# Design review: a minibinder against nucleoside diphosphate kinase

The target is nucleoside diphosphate kinase from Oleidesulfovibrio alaskensis, an enzyme that transfers phosphate between nucleotides.

Target sequence: MAERTFAIIKPDATRRNLEGPILSVIQQNGLRVVAMKKMRLTREQAEGFYHVHKERPFFASLTDFMTSGPIVAMVLEGDNAVARWRELMGATNPENAAEGTIRRQFAEGLEANSVHGSDAAETAAFEMGYFFNAMEITG

The binder has 68 residues and starts as: QNANGAESLGEKDWEMIALMFMFIKKRYGKKVALDFYKKVEEAMKKYTSADEIMRAAERIFEETMRSN

This is the structural model for those sequences.
């Protein structure tokens, strides 16, 4: 049974025209892109996405970063897609990211680490539904 | 299985820690930011819940700002 997960190419990567290289790594590593859209988050959309951190001191900084430029939101499908995408992204600190991962190749630092992925199946379900309706997830 | 609290942190928790790091790095330089991050890593070994770790990170951030 194929699993689905949510992914974002973040503004620090889109600013550097890295959408193509990142998609190539995804598609070469057993994940299918079954939904994709480039968008600029509104402040309200970013605040909703990060709602679990609404009371944290850096909430506004996080939403400012994620609205600072376009993102590419995606649904990825594959065997163990949540775990596979997390492994393919690499450790959040690029200095600790394994060779061949997206963050090792492209990230500019802990603070500018190029991609986002869901950390579990239930967060994947929330995040996919936040960005996509069922008609937009086409395979 | 492991009691290491780092596994309790979600991607969005890590993104928040990354921004604290960025703020310190821009204001006080890389060495101070790395010292902050080292203390946060120690908290991940001490606590098992994401909430406790994030509260510890906030306290460490505030102490870092006061000390510099």
């Amino acid at each position: 049974m194929a699993e689905r997960t949510f992914a974002i190419i973040k503004p620090d990567a889109t600013r550097r025209n890295l959408e193509g290289p990142i998609l190539s790594v995804i598609q070469q590593n057993g994940l299918r892109v079954v939904a994709m859209k480039k968008m600029r988050l509104t402040r309200e959309q970013a605040e909703g996405f990060y709602h679990v951190h609404k009371e944290r001191p850096f909430f506004a900084s996080l939403t400012d970063f994620m609205t600072s430029g376009p993102i590419v939101a995606m649904v990825l499908e594959g065997d163990n897609a949540v775990a596979r995408w997390r492994e393919l992204m690499g450790a959040t600190n690029p200095e600790n990211a394994a060779e061949g991962t997206i963050r090792r190749q492209f990230a500019e630092g802990l603070e500018a680490n190029s991609v986002h992925g869901s950390d579990a199946a239930e967060t994947a379900a929330f995040e996919m539904g936040y960005f996509f309706n069922a008609m937009e997830i086409t395979g | 299985q492991n009691a290491n609290g780092a596994e309790s942190l979600g991607e969005k928790d890590w993104e928040m820690i990354a921004l604290m790091f960025m703020f310190i790095k821009k204001r006080y330089g890389k060495k101070v930011a790395l010292d902050f991050y080292k203390k946060v890593e120690e908290a991940m070994k001490k606590y098992t819940s994401a909430d406790e770790i994030m509260r510890a990170a906030e306290r460490i951030f505030e102490e870092t700002m006061r000390s510099n």

The target site combines helices and loops. One stretch, from F49 to F65, is rich in aromatic residues. Loops supply T92, L110, E111 and D119, and helical R86, R103 and E127 add further charges.

All structures and binding effects here are computed estimates, not measurements. Each variant is compared with its parent, the best design at that point, and mutated positions always belong to the binder.

## 1. K to G at position 12

This mutation in the first helix is predicted to weaken binding. Neither parent nor variant is placed reliably on the target, so contacts cannot explain the result.

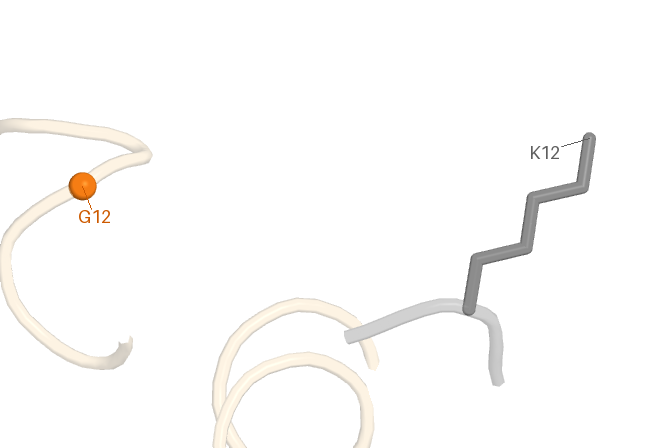
K to G at position 12, with the old binder laid onto the new pose, the old side chain gray and the new orange; target residues, blue in close-ups, are too distant to appear. Each close-up shows one of several predicted models, with close polar atoms joined by dashes; the description keeps to bonds found in a majority of the models.

## 2. E to Q at position 11

Predicted binding stays about the same. The parent's placement is uncertain, whereas Q11 hydrogen bonds to target R103 and rests against D119, with a backbone hydrogen bond there. These contacts bring no clear advantage, and E11 stays.

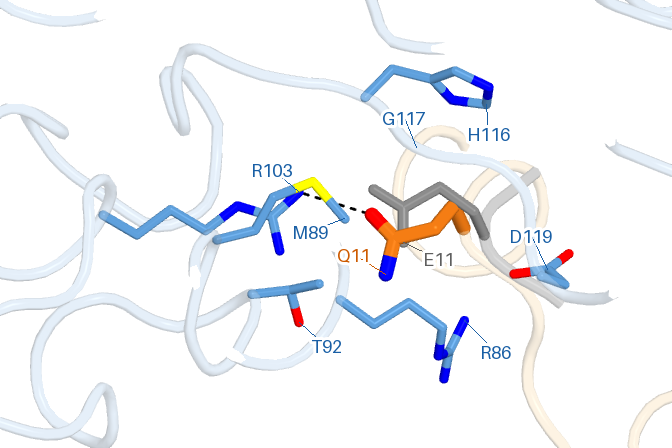
E to Q at position 11, with target residues including R103, H116 and D119.

## 3. F to H at position 21

The calculation is indifferent to this mutation. H21 lies against target L110 and hydrogen bonds to E111, but F21 has no dependable pose for comparison. The starting design remains the parent.

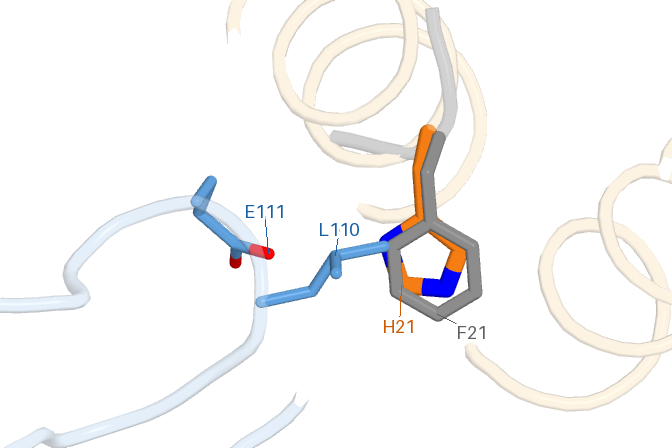
F to H at position 21, beside target L110 and E111.

## 4. L to G at position 19

The modelled interaction gets much stronger, and this variant becomes the parent. The previously unsettled binder now has a defined pose, with G19 in the first helix just grazing target F58, S61 and L62.

Glycine usually destabilizes a helix and offers almost nothing to pack with, so the likely benefit is clearance. Removing leucine may let the helix sit close enough for its other side chains to engage.

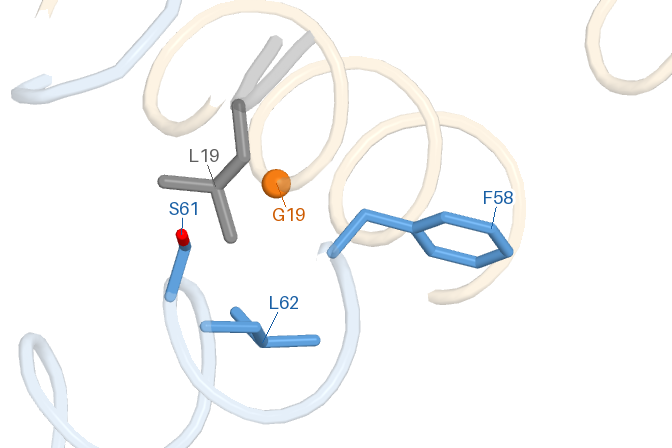
L to G at position 19, near target F58, S61 and L62.

## 5. K to W at position 12

Tryptophan is disfavored by the calculation. K12 forms a salt bridge with target E127, hydrogen bonds to the F49 backbone and lies against F49, Y50 and H116. W12 contacts F49, Y50 and H53 but makes neither polar interaction, and binder E15 loses its contact with Y50. Aromatic packing apparently cannot replace what the charged amine provides.

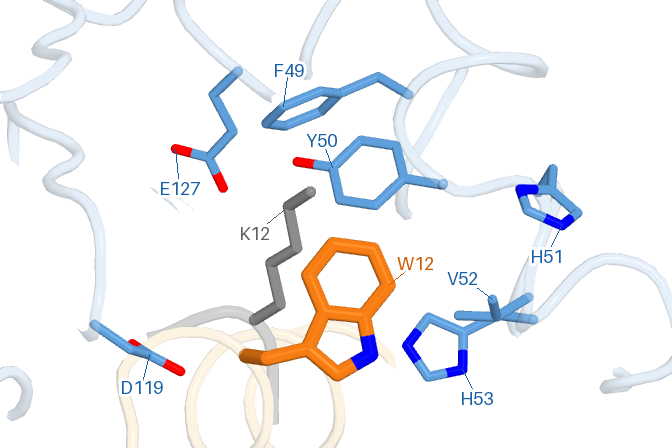
K to W at position 12, with target residues including F49, Y50, H53 and E127.

## 6. E to Y at position 41

The modelled interaction is essentially unchanged. E41, in the second helix, only brushes target N93, and Y41 finds no consistent partner. The position seems peripheral, and the parent is kept.

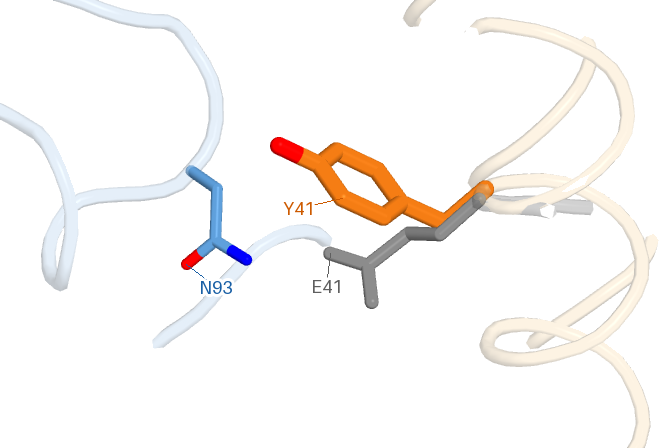
E to Y at position 41, with target N93.

## 7. M to Q at position 20

This mutation is predicted to weaken binding greatly. M20 rests on target F58, whereas the Q20 variant loses its reliable placement altogether. The two side chains are similar in size, which suggests that the aromatic ring needs a nonpolar partner and that this contact helps anchor the helix.

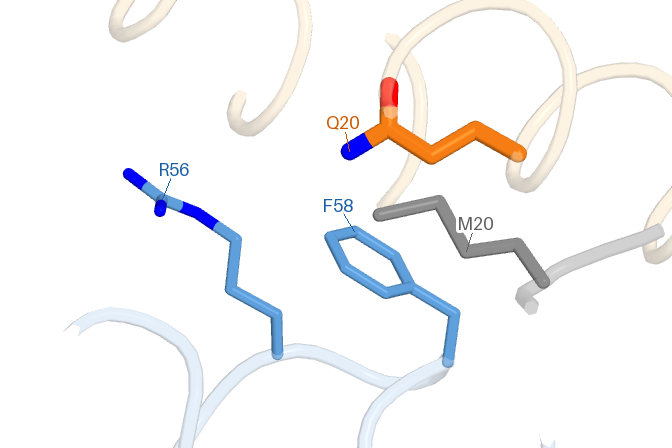
M to Q at position 20, near target R56 and F58.

## 8. E to Y at position 11

The modelled interaction gets weaker. E11 makes a salt bridge with target R103 and a backbone hydrogen bond with D119. Y11 trades these for packing against H116 and D119 and a hydrogen bond to E127.

Next door, binder K12 loses its hold on F49 and Y50. New links from binder E15 to target H53 and from binder K26 to target D64 evidently do not compensate. A bulky ring may suit this charged region poorly.

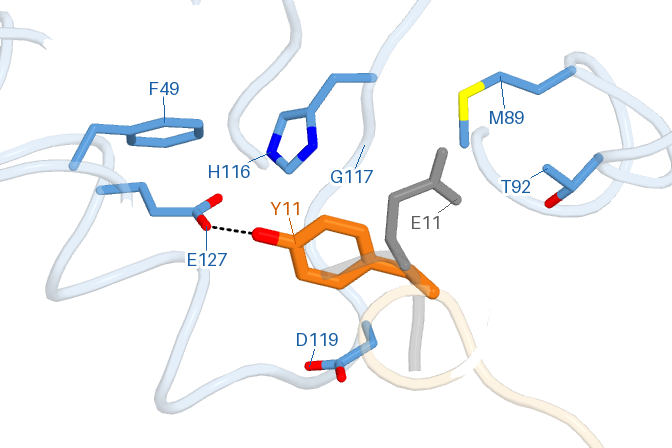
E to Y at position 11, with target residues including H116, D119 and E127.

## 9. E to L at position 11

Leucine is strongly disfavored by the calculation. L11 touches target R86, M89, G117, S118 and D119, but gives up the R103 salt bridge and the backbone bond to D119. Again binder K12 leaves F49 and Y50, while binder E15 gains a hydrogen bond to H53. The likely cost is covering charged target groups with a side chain that cannot hydrogen bond.

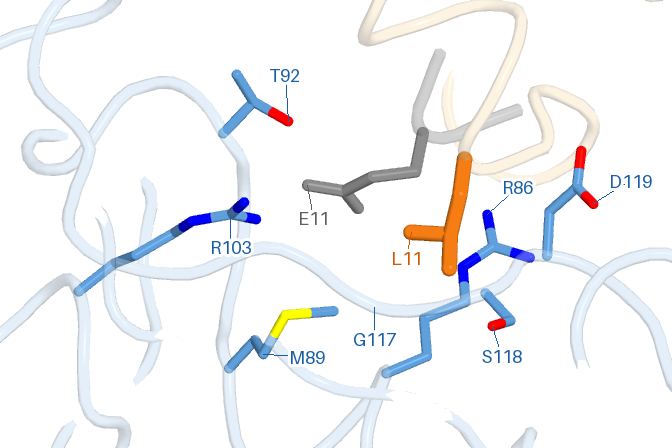
E to L at position 11, with target residues including R86, M89, R103 and D119.

## 10. M to S at position 16 and F to H at position 21

Together these mutations are predicted to strengthen binding, and both are carried forward. M16 packs against target F58, while the smaller S16 only skims H53 and F58. F21 contacts target E111; H21 keeps that contact, adds a hydrogen bond to it and reaches L110.

Elsewhere, binder K12 and M22 gain backbone hydrogen bonds with D119 and E111 respectively, and binder E15 bonds to H53. K12 releases F49 and Y50, so those contacts appear dispensable.

Histidine plausibly suits an acidic neighbor better than phenylalanine does. However, it was neutral alone in the starting design and S16 has no separate test, so neither mutation can take the credit.

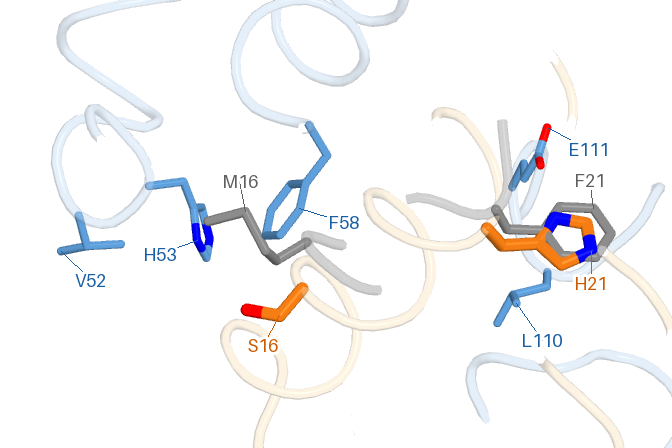
M to S at position 16 and F to H at position 21, with target V52, H53, F58, L110 and E111.

## 11. A to I at position 18

Isoleucine is strongly favored by the calculation and joins the parent. A18 scarcely reaches target L110 and E111, whereas I18 packs against both and against T92. Binder E11 also gains packing and a hydrogen bond with target H116. The larger, branched side chain probably fills space that alanine leaves empty against these loops.

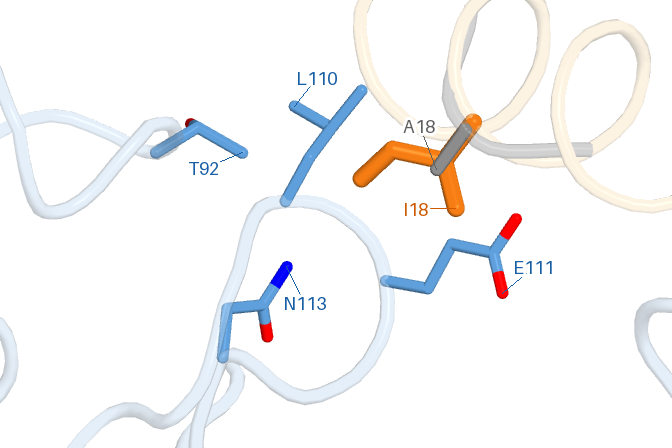
A to I at position 18, with target T92, L110, E111 and N113.

## 12. K to R at position 25

Predicted binding hardly moves, so K25 stays. Both residues form a salt bridge with target E111, and arginine adds some packing there. The shared positive charge may be all this contact needs.

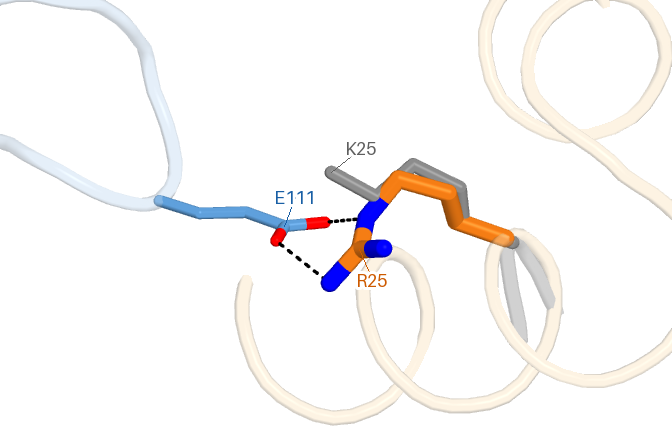
K to R at position 25, beside target E111.

## 13. K to Q at position 26

The calculation shows no clear preference, and K26 is retained. Its marginal contact with target D64 gives way to a hydrogen bond from Q26 to S61. Such a bond may gain little over the bonds both groups could make with water.

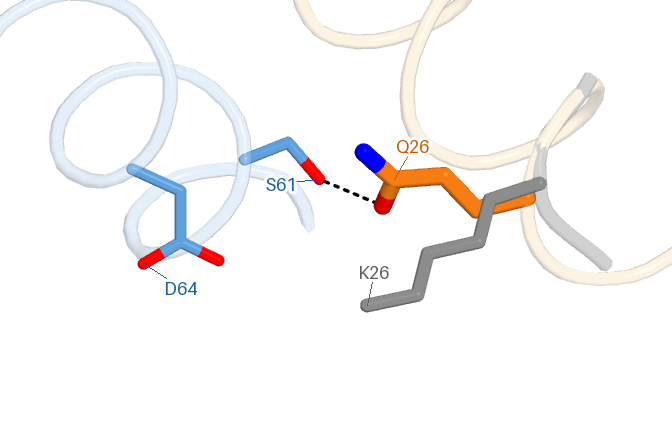
K to Q at position 26, near target S61 and D64.

## 14. E to R at position 11

Reversing the charge leaves the modelled interaction about as strong, and the parent stands. Like E11, R11 contacts target H116 and makes a backbone bond with D119. It loses the H116 hydrogen bond, but forms a salt bridge with E127, bonds to the F49 backbone and packs against F49 and D119.

Binder L9 and K12 lose their backbone bonds with R86 and D119 respectively, so gains and losses may cancel.

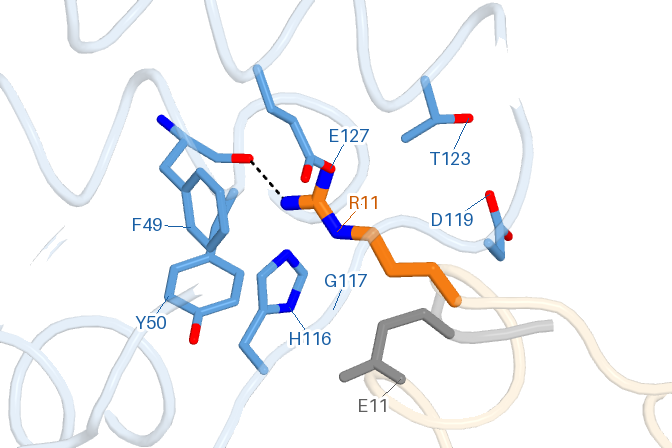
E to R at position 11, with target residues including F49, H116, D119 and E127.

## 15. E to Q at position 15 and F to V at position 23

The pair has little predicted effect on binding and is not adopted. Q15 reproduces the packing of E15 against target Y50 and H53 and its hydrogen bond to H53, suggesting that these contacts need no charge. F23 covers target P57 and F58, while V23 reaches only F58.

Binder S16 gains packing with F58 and binder Y37 with N93, but binder L9 loses its bond to R86. Opposing effects of the two mutations cannot be excluded.

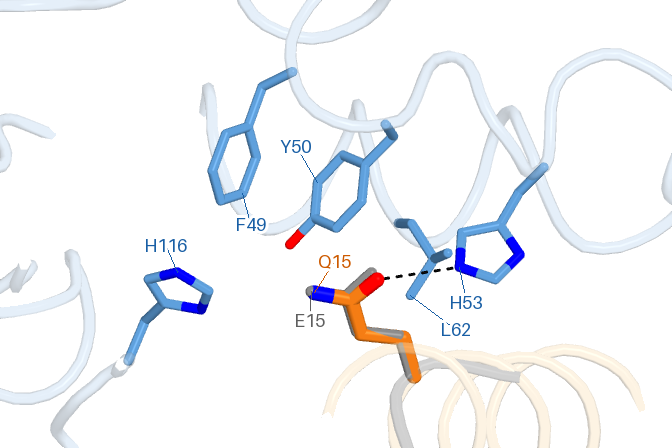
E to Q at position 15, with target residues including Y50 and H53.

## 16. E to K at position 11

Lysine is roughly neutral in the calculation, and E11 remains. K11 keeps the contact with target H116 and the backbone bond with D119, packs against D119, and exchanges the H116 hydrogen bond for an E127 salt bridge. As with arginine, binder L9 and K12 lose backbone bonds.

Although the parents differ, the variants at position 11 suggest that a flexible, polar side chain matters more than the sign of its charge.

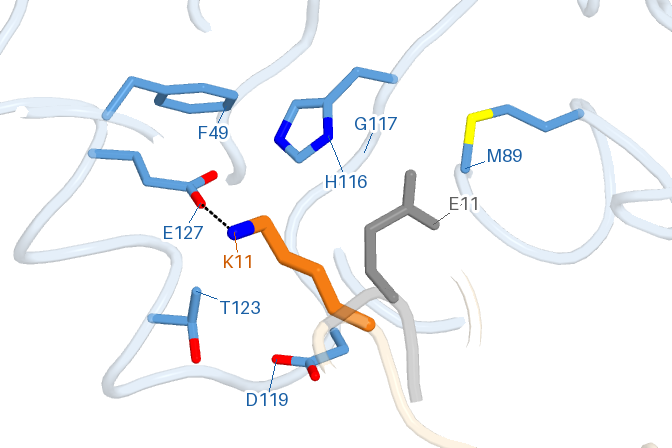
E to K at position 11, with target residues including H116, D119 and E127.

## The resulting design

The best design is variant 11, which carries S16, I18, G19 and H21. It is predicted to bind far more strongly than the start, with a confidently modelled interface.

Final sequence: QNANGAESLGEKDWESIIGMHMFIKKRYGKKVALDFYKKVEEAMKKYTSADEIMRAAERIFEETMRSN

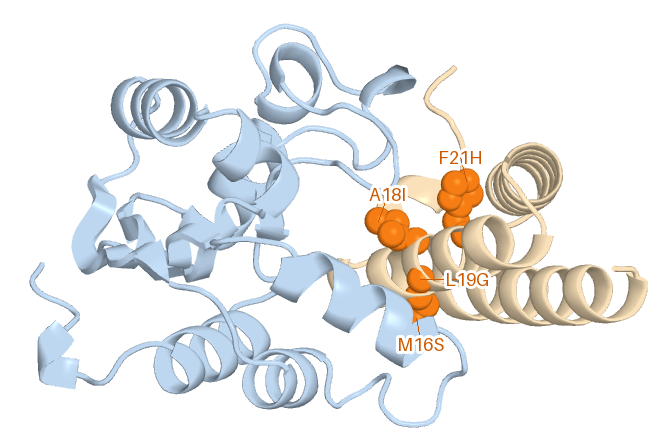
The final complex, with the target pale blue, the binder pale orange and side chains that differ from the start as orange spheres.

## What this target wants from a binder

The binder's first helix carries most of the modelled interface. The predictions most clearly favor matching size to space: glycine rather than leucine at position 19, opposite target F58, S61 and L62, and isoleucine rather than alanine at position 18, against T92, L110 and E111. They also favor nonpolar M20 on target F58, lysine at position 12 near target E127, and S16 with H21 as a pair.

Position 11 accepts flexible polar residues of either charge, and position 25 accepts lysine or arginine beside target E111. Other modelled contacts remain untested. These include binder W14 and Y37 on target L110, binder M22 on S61, L62, F65 and E111, and, from the third helix, binder E58 with R56 and binder F61 on P57 and F58.

The predictions argue against leucine or tyrosine at position 11, glycine or tryptophan at position 12, and glutamine at position 20. Extra packing appears useful where it fills a gap, but not where it displaces a salt bridge without an equivalent polar replacement.